# Fitting a minibinder to a bacterial DNA repair protein

A phenylalanine stands on a helix of our target, with a methionine and leucines nearby and charged and polar side chains around them. This is the site we are looking at, on a bacterial methylated-DNA--[protein]-cysteine S-methyltransferase.

Here is the target: MKQHTWSHTSFDDTFAYEVLSVVEEIPEGKVATYGQIARLIGKEKNSRLVARALSHAEQFGEFPCHRVVNHAGRLAPGWVEQGFLLMQEGVELKDRNHVDLKKYQWDC

And here is our starting minibinder, 66 residues long: QDLDEFSKEEKKKLLYRVTKLNFKRGLKDPEKIAKMFKFFFPEDDYEEILEEVKKVLEELEKEASQ

The predicted pose of the binder on its target:
């Protein structure tokens, strides 16, 4: 029998709540990177897990996941609405796939 | 993203979704919505985009009043 079964919550659920708690705090008109979120929750080496948690965010509620981009400011592949949502909040895009992190990265 | 590979029908569906997202947030200015769409599809005619946005906004307003 695996030791994991007597935890009150699974690691994935606990991690997802930590990630989404940070995402919820990203101000309108700002963005955060996956690595920034991982650092804020004390799990700097797990930035790829942040992206995975965000892909399942709807299971936990509505969250401003459109405000999360990669380390270069690149939008999530295959999510065509993300750029429109950011522009709606006044975020200027450098091109169809990138945010200017110098201007819009959340200073926290 | 391969936005350059969008068919006319795929663009029309995307324009509806984008317009609806703005409508739900209270942004009902068709020129602002059309400018956002023009940024992603710069080869498309602005006046055609604007006309379609206005049509969609009218449809959404009618649905909201029911």
């Amino acid at each position: 029998m695996k030791q994991h079964t007597w935890s009150h919550t699974s690691f994935d659920d606990t991690f997802a709540y930590e990630v989404l708690s940070v995402v919820e705090e990203i101000p309108e008109g700002k963005v955060a990177t996956y690595g920034q979120i991982a650092r804020l929750i004390g799990k700097e080496k797990n930035s790829r897990l942040v992206a995975r948690a965000l892909s399942h965010a709807e299971q936990f509620g509505e969250f401003p996941c459109h405000r999360v981009v990669n380390h270069a400011g690149r939008l999530a592949p295959g999510w065509v609405e993300q750029g429109f949502l950011l522009m709606q909040e006044g975020v200027e895009l450098k091109d169809r796939n990138h945010v200017d992190l110098k201007k819009y990265q959340w200073d926290c | 993203q391969d936005l350059d590979e969008f068919s006319k029908e795929e663009k029309k569906k995307l324009l509806y979704r984008v317009t609806k997202l703005n409508f739900k947030r209270g942004l009902k200015d068709p020129e602002k919505i059309a400018k956002m769409f023009k940024f992603f599809f710069p080869e498309d005619d602005y006046e055609e985009i604007l006309e379609e946005v206005k049509k969609v906004l009218e449809e959404l307003e009618k649905e909201a009043s029911q």

Every structure and every effect on binding that I describe is a computational prediction, not a measurement.

That phenylalanine is the target's Phe84. At the start, the binder meets it with Leu14 and Val18 from helix 1, and with Phe37 and Phe40 from helix 2. The binder's Asp4, Arg17 and Arg25 form salt bridges with the target's Arg96, Glu81 and Glu28, respectively. Each variant is built on the best design so far, which I call the baseline, and is compared with it.

## 1. F37T

Against the target, F37T makes for a far worse predicted binder. In the baseline, Phe37 on the binder's helix 2 rests against the target's Phe84. With threonine there, the binder cannot be placed reliably, so we have no new contacts to read. A small, polar side chain probably cannot fill the space the ring leaves. We keep the starting design.

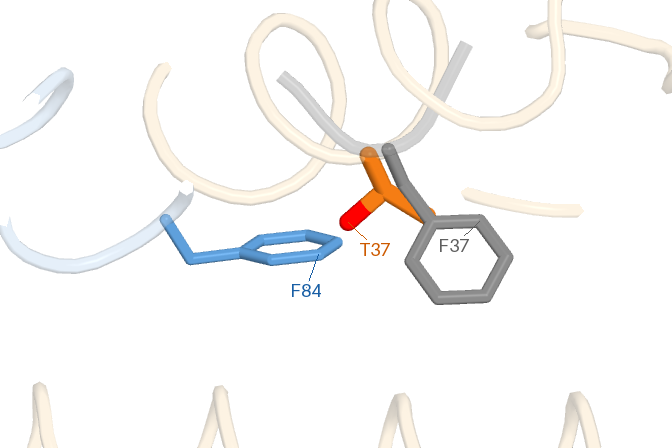
F37T beside the target's Phe84, with the old side chain in gray, the new one in orange and the target residue in blue. Only one of the repeated predictions is pictured each time, with dashes for its possible hydrogen bonds; the discussion ignores those that don't recur across predictions.

## 2. F6D+L21A+M36R+F40N

If we make F6D+L21A+M36R+F40N, predicted binding is badly compromised. The binder's Phe6, Leu21 and Met36 normally cover the target's Val80, Leu85 and Met87, respectively, while its Phe40 nestles among Gly83, Phe84, Met87, Leu93 and Arg96. The variant finds no dependable position. Trading so much hydrophobic surface for small, polar or charged groups is the likely cause, though we cannot single out one substitution. None is kept.

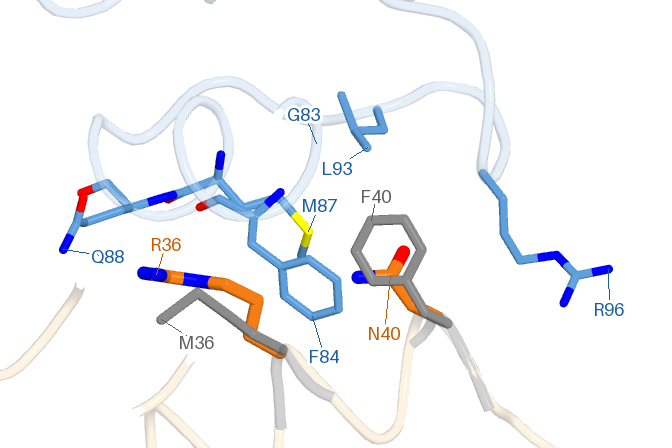
F40N and M36R, laid onto the earlier design's pose, with target residues including Phe84, Met87 and Arg96.

## 3. R25K

Carrying R25K, the design is predicted to bind more strongly than the baseline. Arg25, on the binder's helix 1, pairs with the target's Glu28 and leans on Gln88. The shorter lysine keeps the Gln88 contact and gives up the salt bridge, while the binder's Met36 gains contact with the target's Phe84. That added packing may outweigh the lost charge pair. R25K enters the baseline.

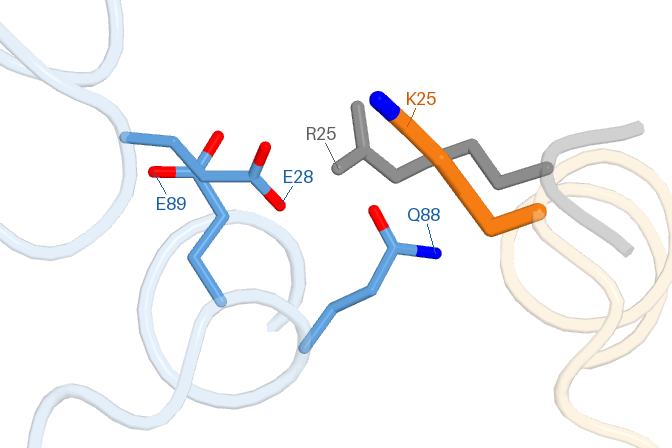
R25K with the target's Glu28, Gln88 and Glu89.

## 4. D4Q+V18L+F37M+F40Y

Now D4Q+V18L+F37M+F40Y on the binder: predicted binding is sharply down. Glutamine removes the charge that the binder's Asp4 offers the target's Arg96, and the other substitutions all reshape side chains touching the target's Phe84. No trustworthy complex emerges. These changes look mild on paper, so perhaps the fit around that ring is exacting, but we cannot separate this from the missing charge. The baseline stands.

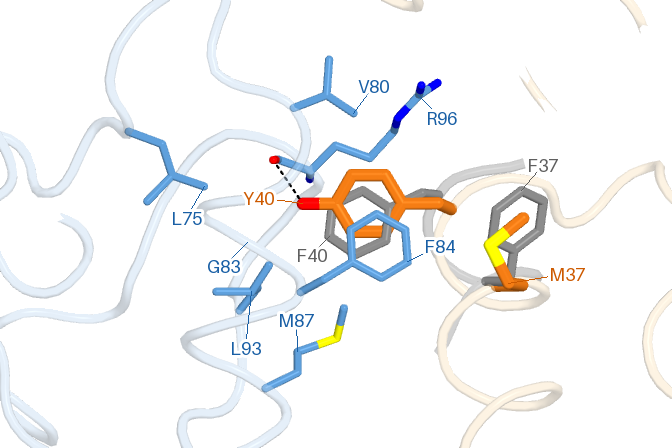
F40Y and F37M with target residues including Gly83, Phe84, Met87 and Leu93.

## 5. F6W+N22L+E59I

F6W+N22L+E59I is expected to improve binding. In the binder's opening loop, Trp6 keeps the contact Phe6 makes with the target's Val80, using a larger ring system. On helix 1, Asn22 only grazes the target's Gln88, whereas Leu22 settles against it. Binder position 59, on helix 3, has no lasting contact either way. More nonpolar surface at the interface is a plausible explanation, though the credit belongs to the group. We carry all three forward.

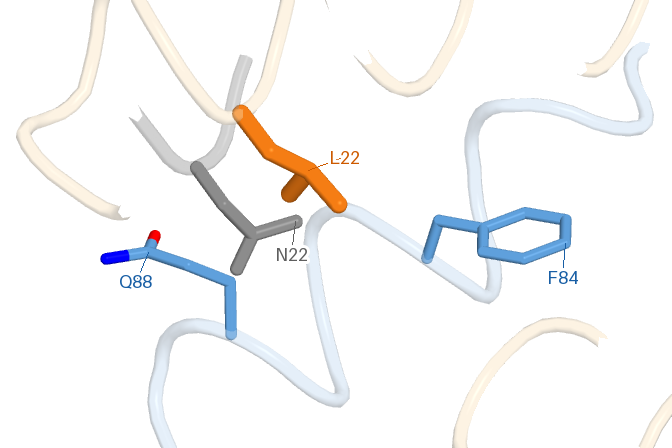
N22L with the target's Phe84 and Gln88.

## 6. S7T+K8Q+K25N

S7T+K8Q+K25N makes for an essentially unchanged binder in the prediction. Binder positions 7 and 8, where the opening loop meets helix 1, stay off the interface. Lys25, which in this baseline just brushes the target's Leu85 and Gln88, becomes an asparagine that lies against Gln88 and hydrogen-bonds to it. The binder's Leu22 adds a backbone hydrogen bond to Gln88 too. Such bonds may merely replace ones made with water. We stay with the baseline.

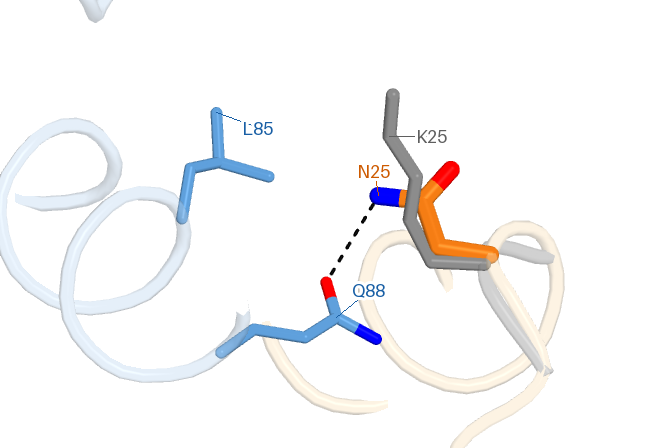
K25N with the target's Leu85 and Gln88.

## 7. F39K

If we make F39K, modelled binding is compromised. Phe39, on the binder's helix 2, spreads across the target's Met87, Leu93, Asp95 and Arg96. You might imagine a lysine pairing with Asp95, but it holds on to nothing on the target. This patch seems to suit a broad nonpolar ring better than a flexible, charged chain, and Phe39 stays.

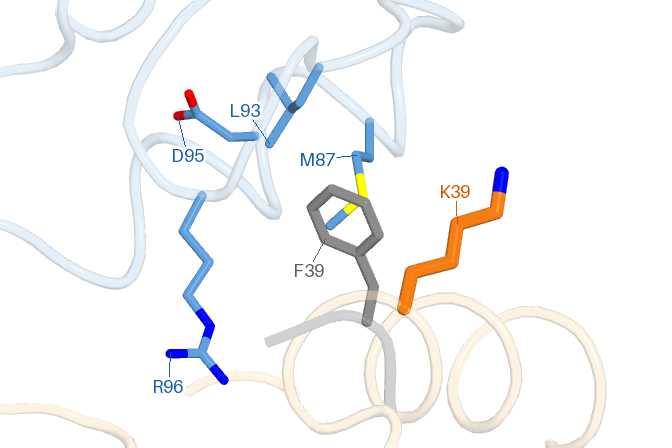
F39K with the target's Met87, Leu93, Asp95 and Arg96.

## 8. L3Q+F37P+F40Y

Carrying L3Q+F37P+F40Y, the design is predicted to be a much weaker binder. In the baseline, the binder's Leu3 touches the target's Val80 and Arg96, and its Phe37 and Phe40 meet Phe84. The variant's placement is too uncertain to interpret. Proline may disrupt helix 2, tyrosine's hydroxyl may fit poorly in a snug hydrophobic spot, and glutamine makes the loop more polar. Any of these could contribute, and we keep none.

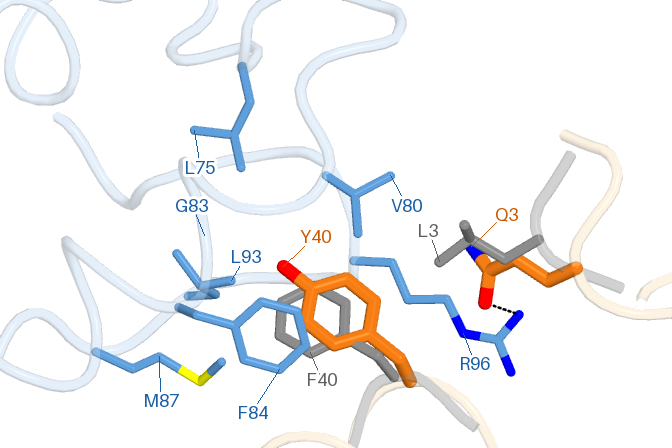
F40Y and L3Q with target residues including Val80, Phe84 and Arg96.

## 9. K25L

Next, K25L on the binder: computed binding is about flat. Like the lysine it replaces on helix 1, leucine only skims the target's Leu85 and Gln88. A hydrophobic side chain presumably earns little when so little of it meets the target. Lys25 remains.

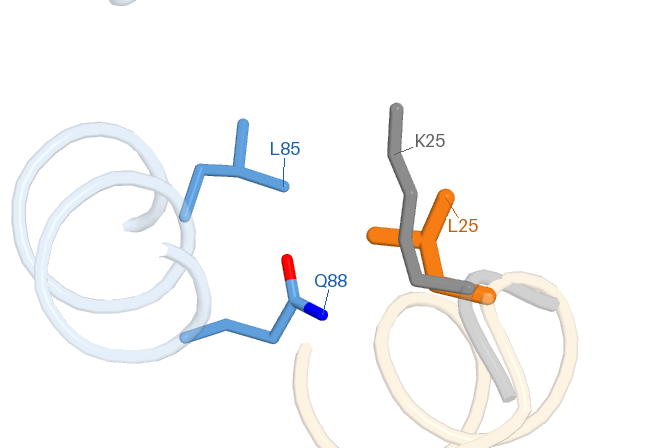
K25L with the target's Leu85 and Gln88.

## 10. L14F+L21Y+L27N

L14F+L21Y+L27N is expected to weaken binding severely. On the binder's helix 1, Leu14 currently touches the target's Val80 and Glu81, while Phe14 touches Val80 and Phe84. Leu21 lies against the target's Glu81, while Tyr21 lies against Leu85. Position 27, in the following loop, remains at the fringe of Gln88, and the binder's Phe39 loses the target's Arg96. The bulkier rings may disturb how helix 1 sits, but the contacts do not really explain a drop this large. The baseline holds.

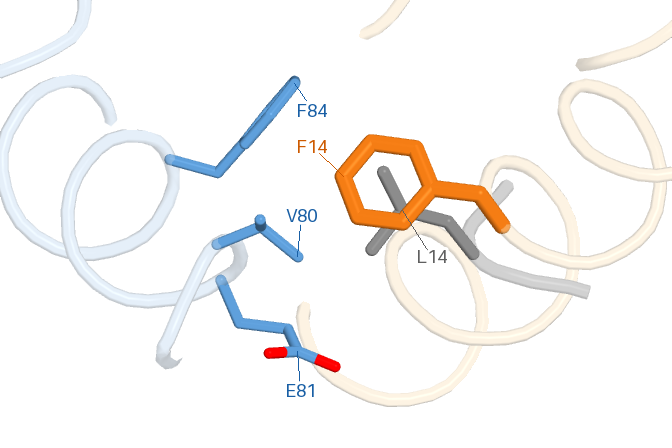
L14F with the target's Val80, Glu81 and Phe84.

## 11. L21S

Against the target, L21S makes for a much poorer predicted binder. The binder's Leu21 rests on the target's Glu81, whereas serine scarcely reaches Leu85. A new contact between the binder's Lys25 and the target's Gln88 does not make up for it. Here a lone substitution shows that position 21 matters, probably because leucine covers nonpolar surface, including the carbon stem of the glutamate. We keep Leu21.

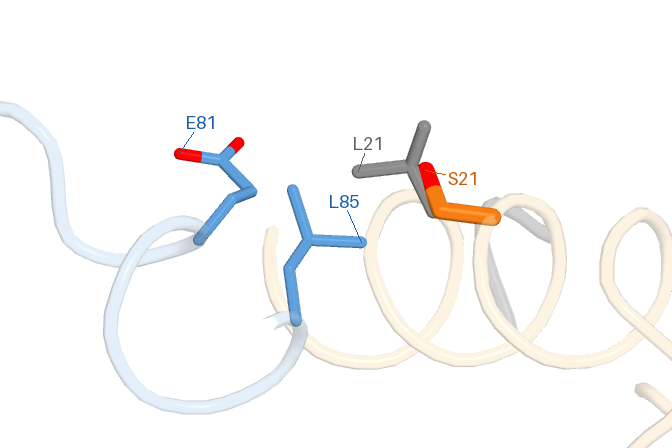
L21S with the target's Glu81 and Leu85.

## 12. K25H

If we make K25H, predicted binding is more or less untouched. The binder's His25 sits against the target's Leu85, where lysine makes only glancing contact with Leu85 and Gln88. Its neighbour on helix 1, Leu22, also reaches the target's Phe84. So extra contacts need not bring a gain, and position 25 looks fairly tolerant. The baseline is unchanged.

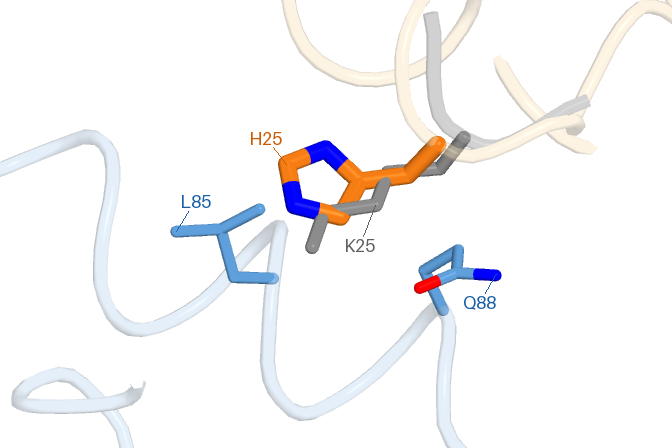
K25H with the target's Leu85 and Gln88.

## 13. L27S

Carrying L27S, the design is predicted to bind about as well as the baseline. In the loop between the binder's first two helices, serine turns leucine's faint contact with the target's Gln88 into a hydrogen bond. Meanwhile, the binder's Phe39 lets go of the target's Arg96. These changes may cancel, or both may be minor. We do not take the serine forward.

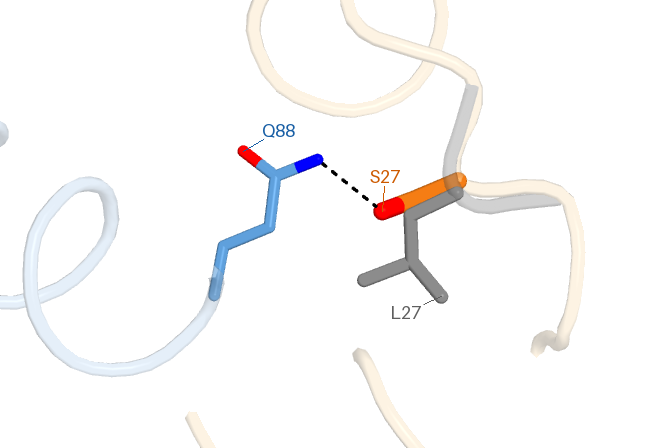
L27S with the target's Gln88.

## 14. V18N+M36Y+F37W+F40V

Now V18N+M36Y+F37W+F40V on the binder: modelled binding falls far below the baseline. Each original side chain touches the target's Phe84, with Met36 also covering Met87 and Gln88. The variant makes position 18 polar, enlarges 36 and 37, and shrinks 40, and it yields no convincing bound arrangement. I infer that the pocket around the target's ring is spoiled, without knowing which substitution matters most. All are dropped.

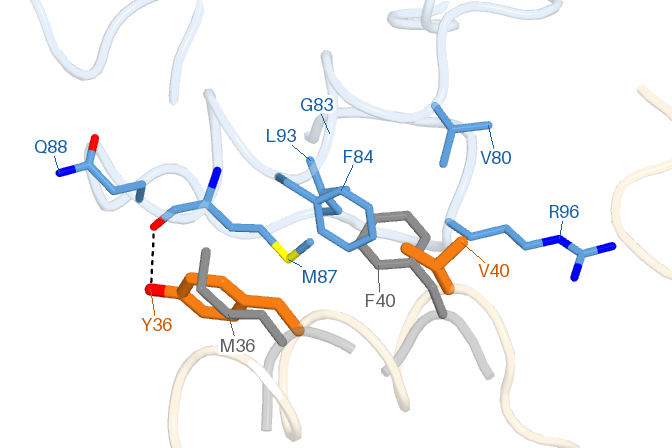
F40V and M36Y with target residues including Phe84, Met87, Gln88 and Leu93.

## 15. L3E+R17H+F39Y

L3E+R17H+F39Y is expected to weaken binding greatly. In the binder's opening loop, Glu3 loses leucine's hold on the target's Val80 and Arg96, and neighbouring Asp4 loses its salt bridge to Arg96. On helix 1, His17 touches and hydrogen-bonds to the target's Glu81, but arginine's salt bridge is gone. Of Phe39's partners on the target, Tyr39 retains only Met87. The binder's Lys25 picks up Leu85, yet the combined losses apparently dominate, and we keep the baseline.

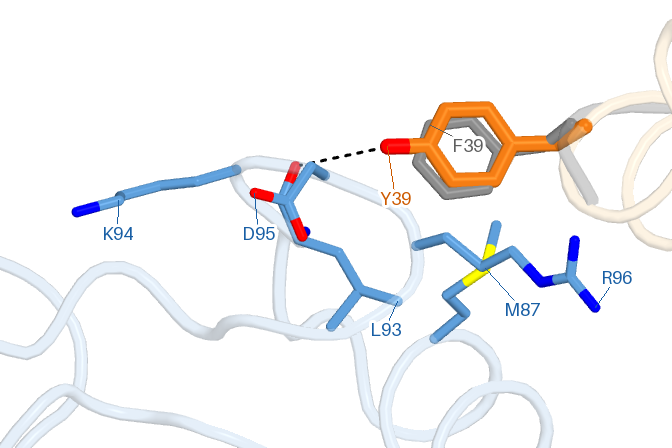
F39Y with the target's Met87, Leu93, Lys94, Asp95 and Arg96.

## 16. S7T+K12E+L27N+K32S

Against the target, S7T+K12E+L27N+K32S makes for a better predicted binder. Where the binder's Leu27 hardly meets the target's Gln88, Asn27 lies against it and forms a hydrogen bond. The binder's Lys25 gains contact with Leu85, while its Phe39 loses Arg96. Binder positions 7, 12 and 32 have no persistent target contact before or after.

It is tempting to credit Asn27, but serine also hydrogen-bonds there without a gain, and L27N is part of the much weaker variant 10. Replacing the lysines on helices 1 and 2 shifts the binder's charge toward negative, which might also matter. We carry the four forward together.

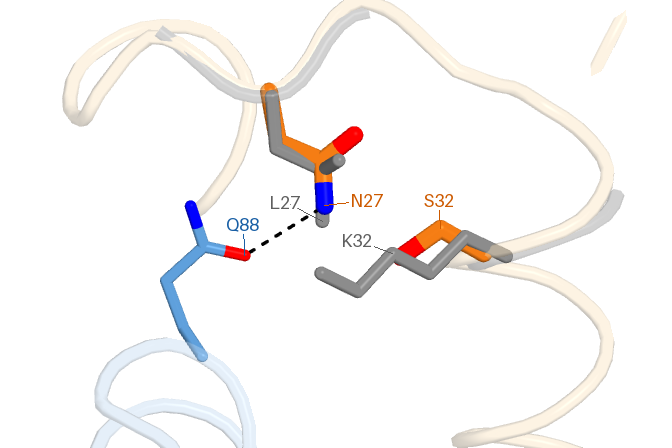
L27N and K32S with the target's Gln88.

## What the predictions favor

Our best design combines R25K, F6W+N22L+E59I and S7T+K12E+L27N+K32S. It is predicted to bind far better than the starting design, with a confidently modelled interface.

Here is its sequence: QDLDEWTKEEKEKLLYRVTKLLFKKGNKDPESIAKMFKFFFPEDDYEEILEEVKKVLEILEKEASQ

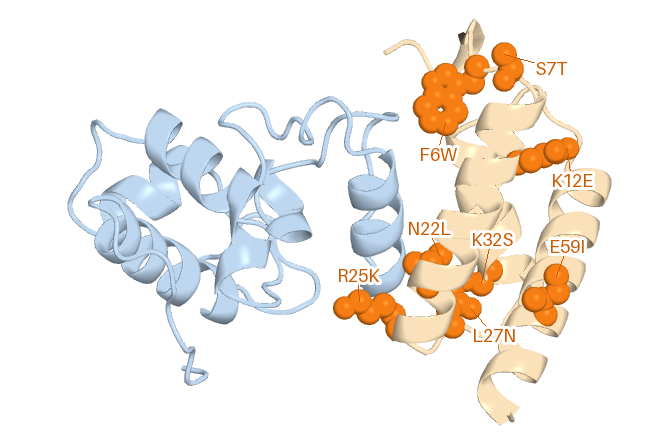
The whole final complex, with the target in pale blue, the binder in pale orange and the side chains that differ from the start as orange spheres.

So what does this target want? The predictions favor a close hydrophobic fit around its Phe84 and Met87, built from the binder's Val18, Leu22, Met36, Phe37 and Phe40. They also favor phenylalanine at binder position 39, reaching toward the target's Leu93, and leucine at 21, over Glu81 and Leu85. The evidence is cleanest for positions 21, 37 and 39, where single substitutions lower predicted binding. The rest of this core is changed only in groups.

Around the core, the favored binder covers the target's Val80 with Leu3 and Trp6, and keeps the salt bridges from its Asp4 to Arg96 and from its Arg17 to Glu81. There is more freedom near the target's Gln88. Lysine, leucine and histidine fare about equally at binder position 25, and position 27 accepts a small hydrogen-bonding side chain.

The predictions warn against putting small polar or charged residues in the hydrophobic core, and against reshaping several of its side chains at once, even conservatively. They favor keeping that core intact and varying its edges, where an added hydrogen bond is still no guarantee of stronger predicted binding.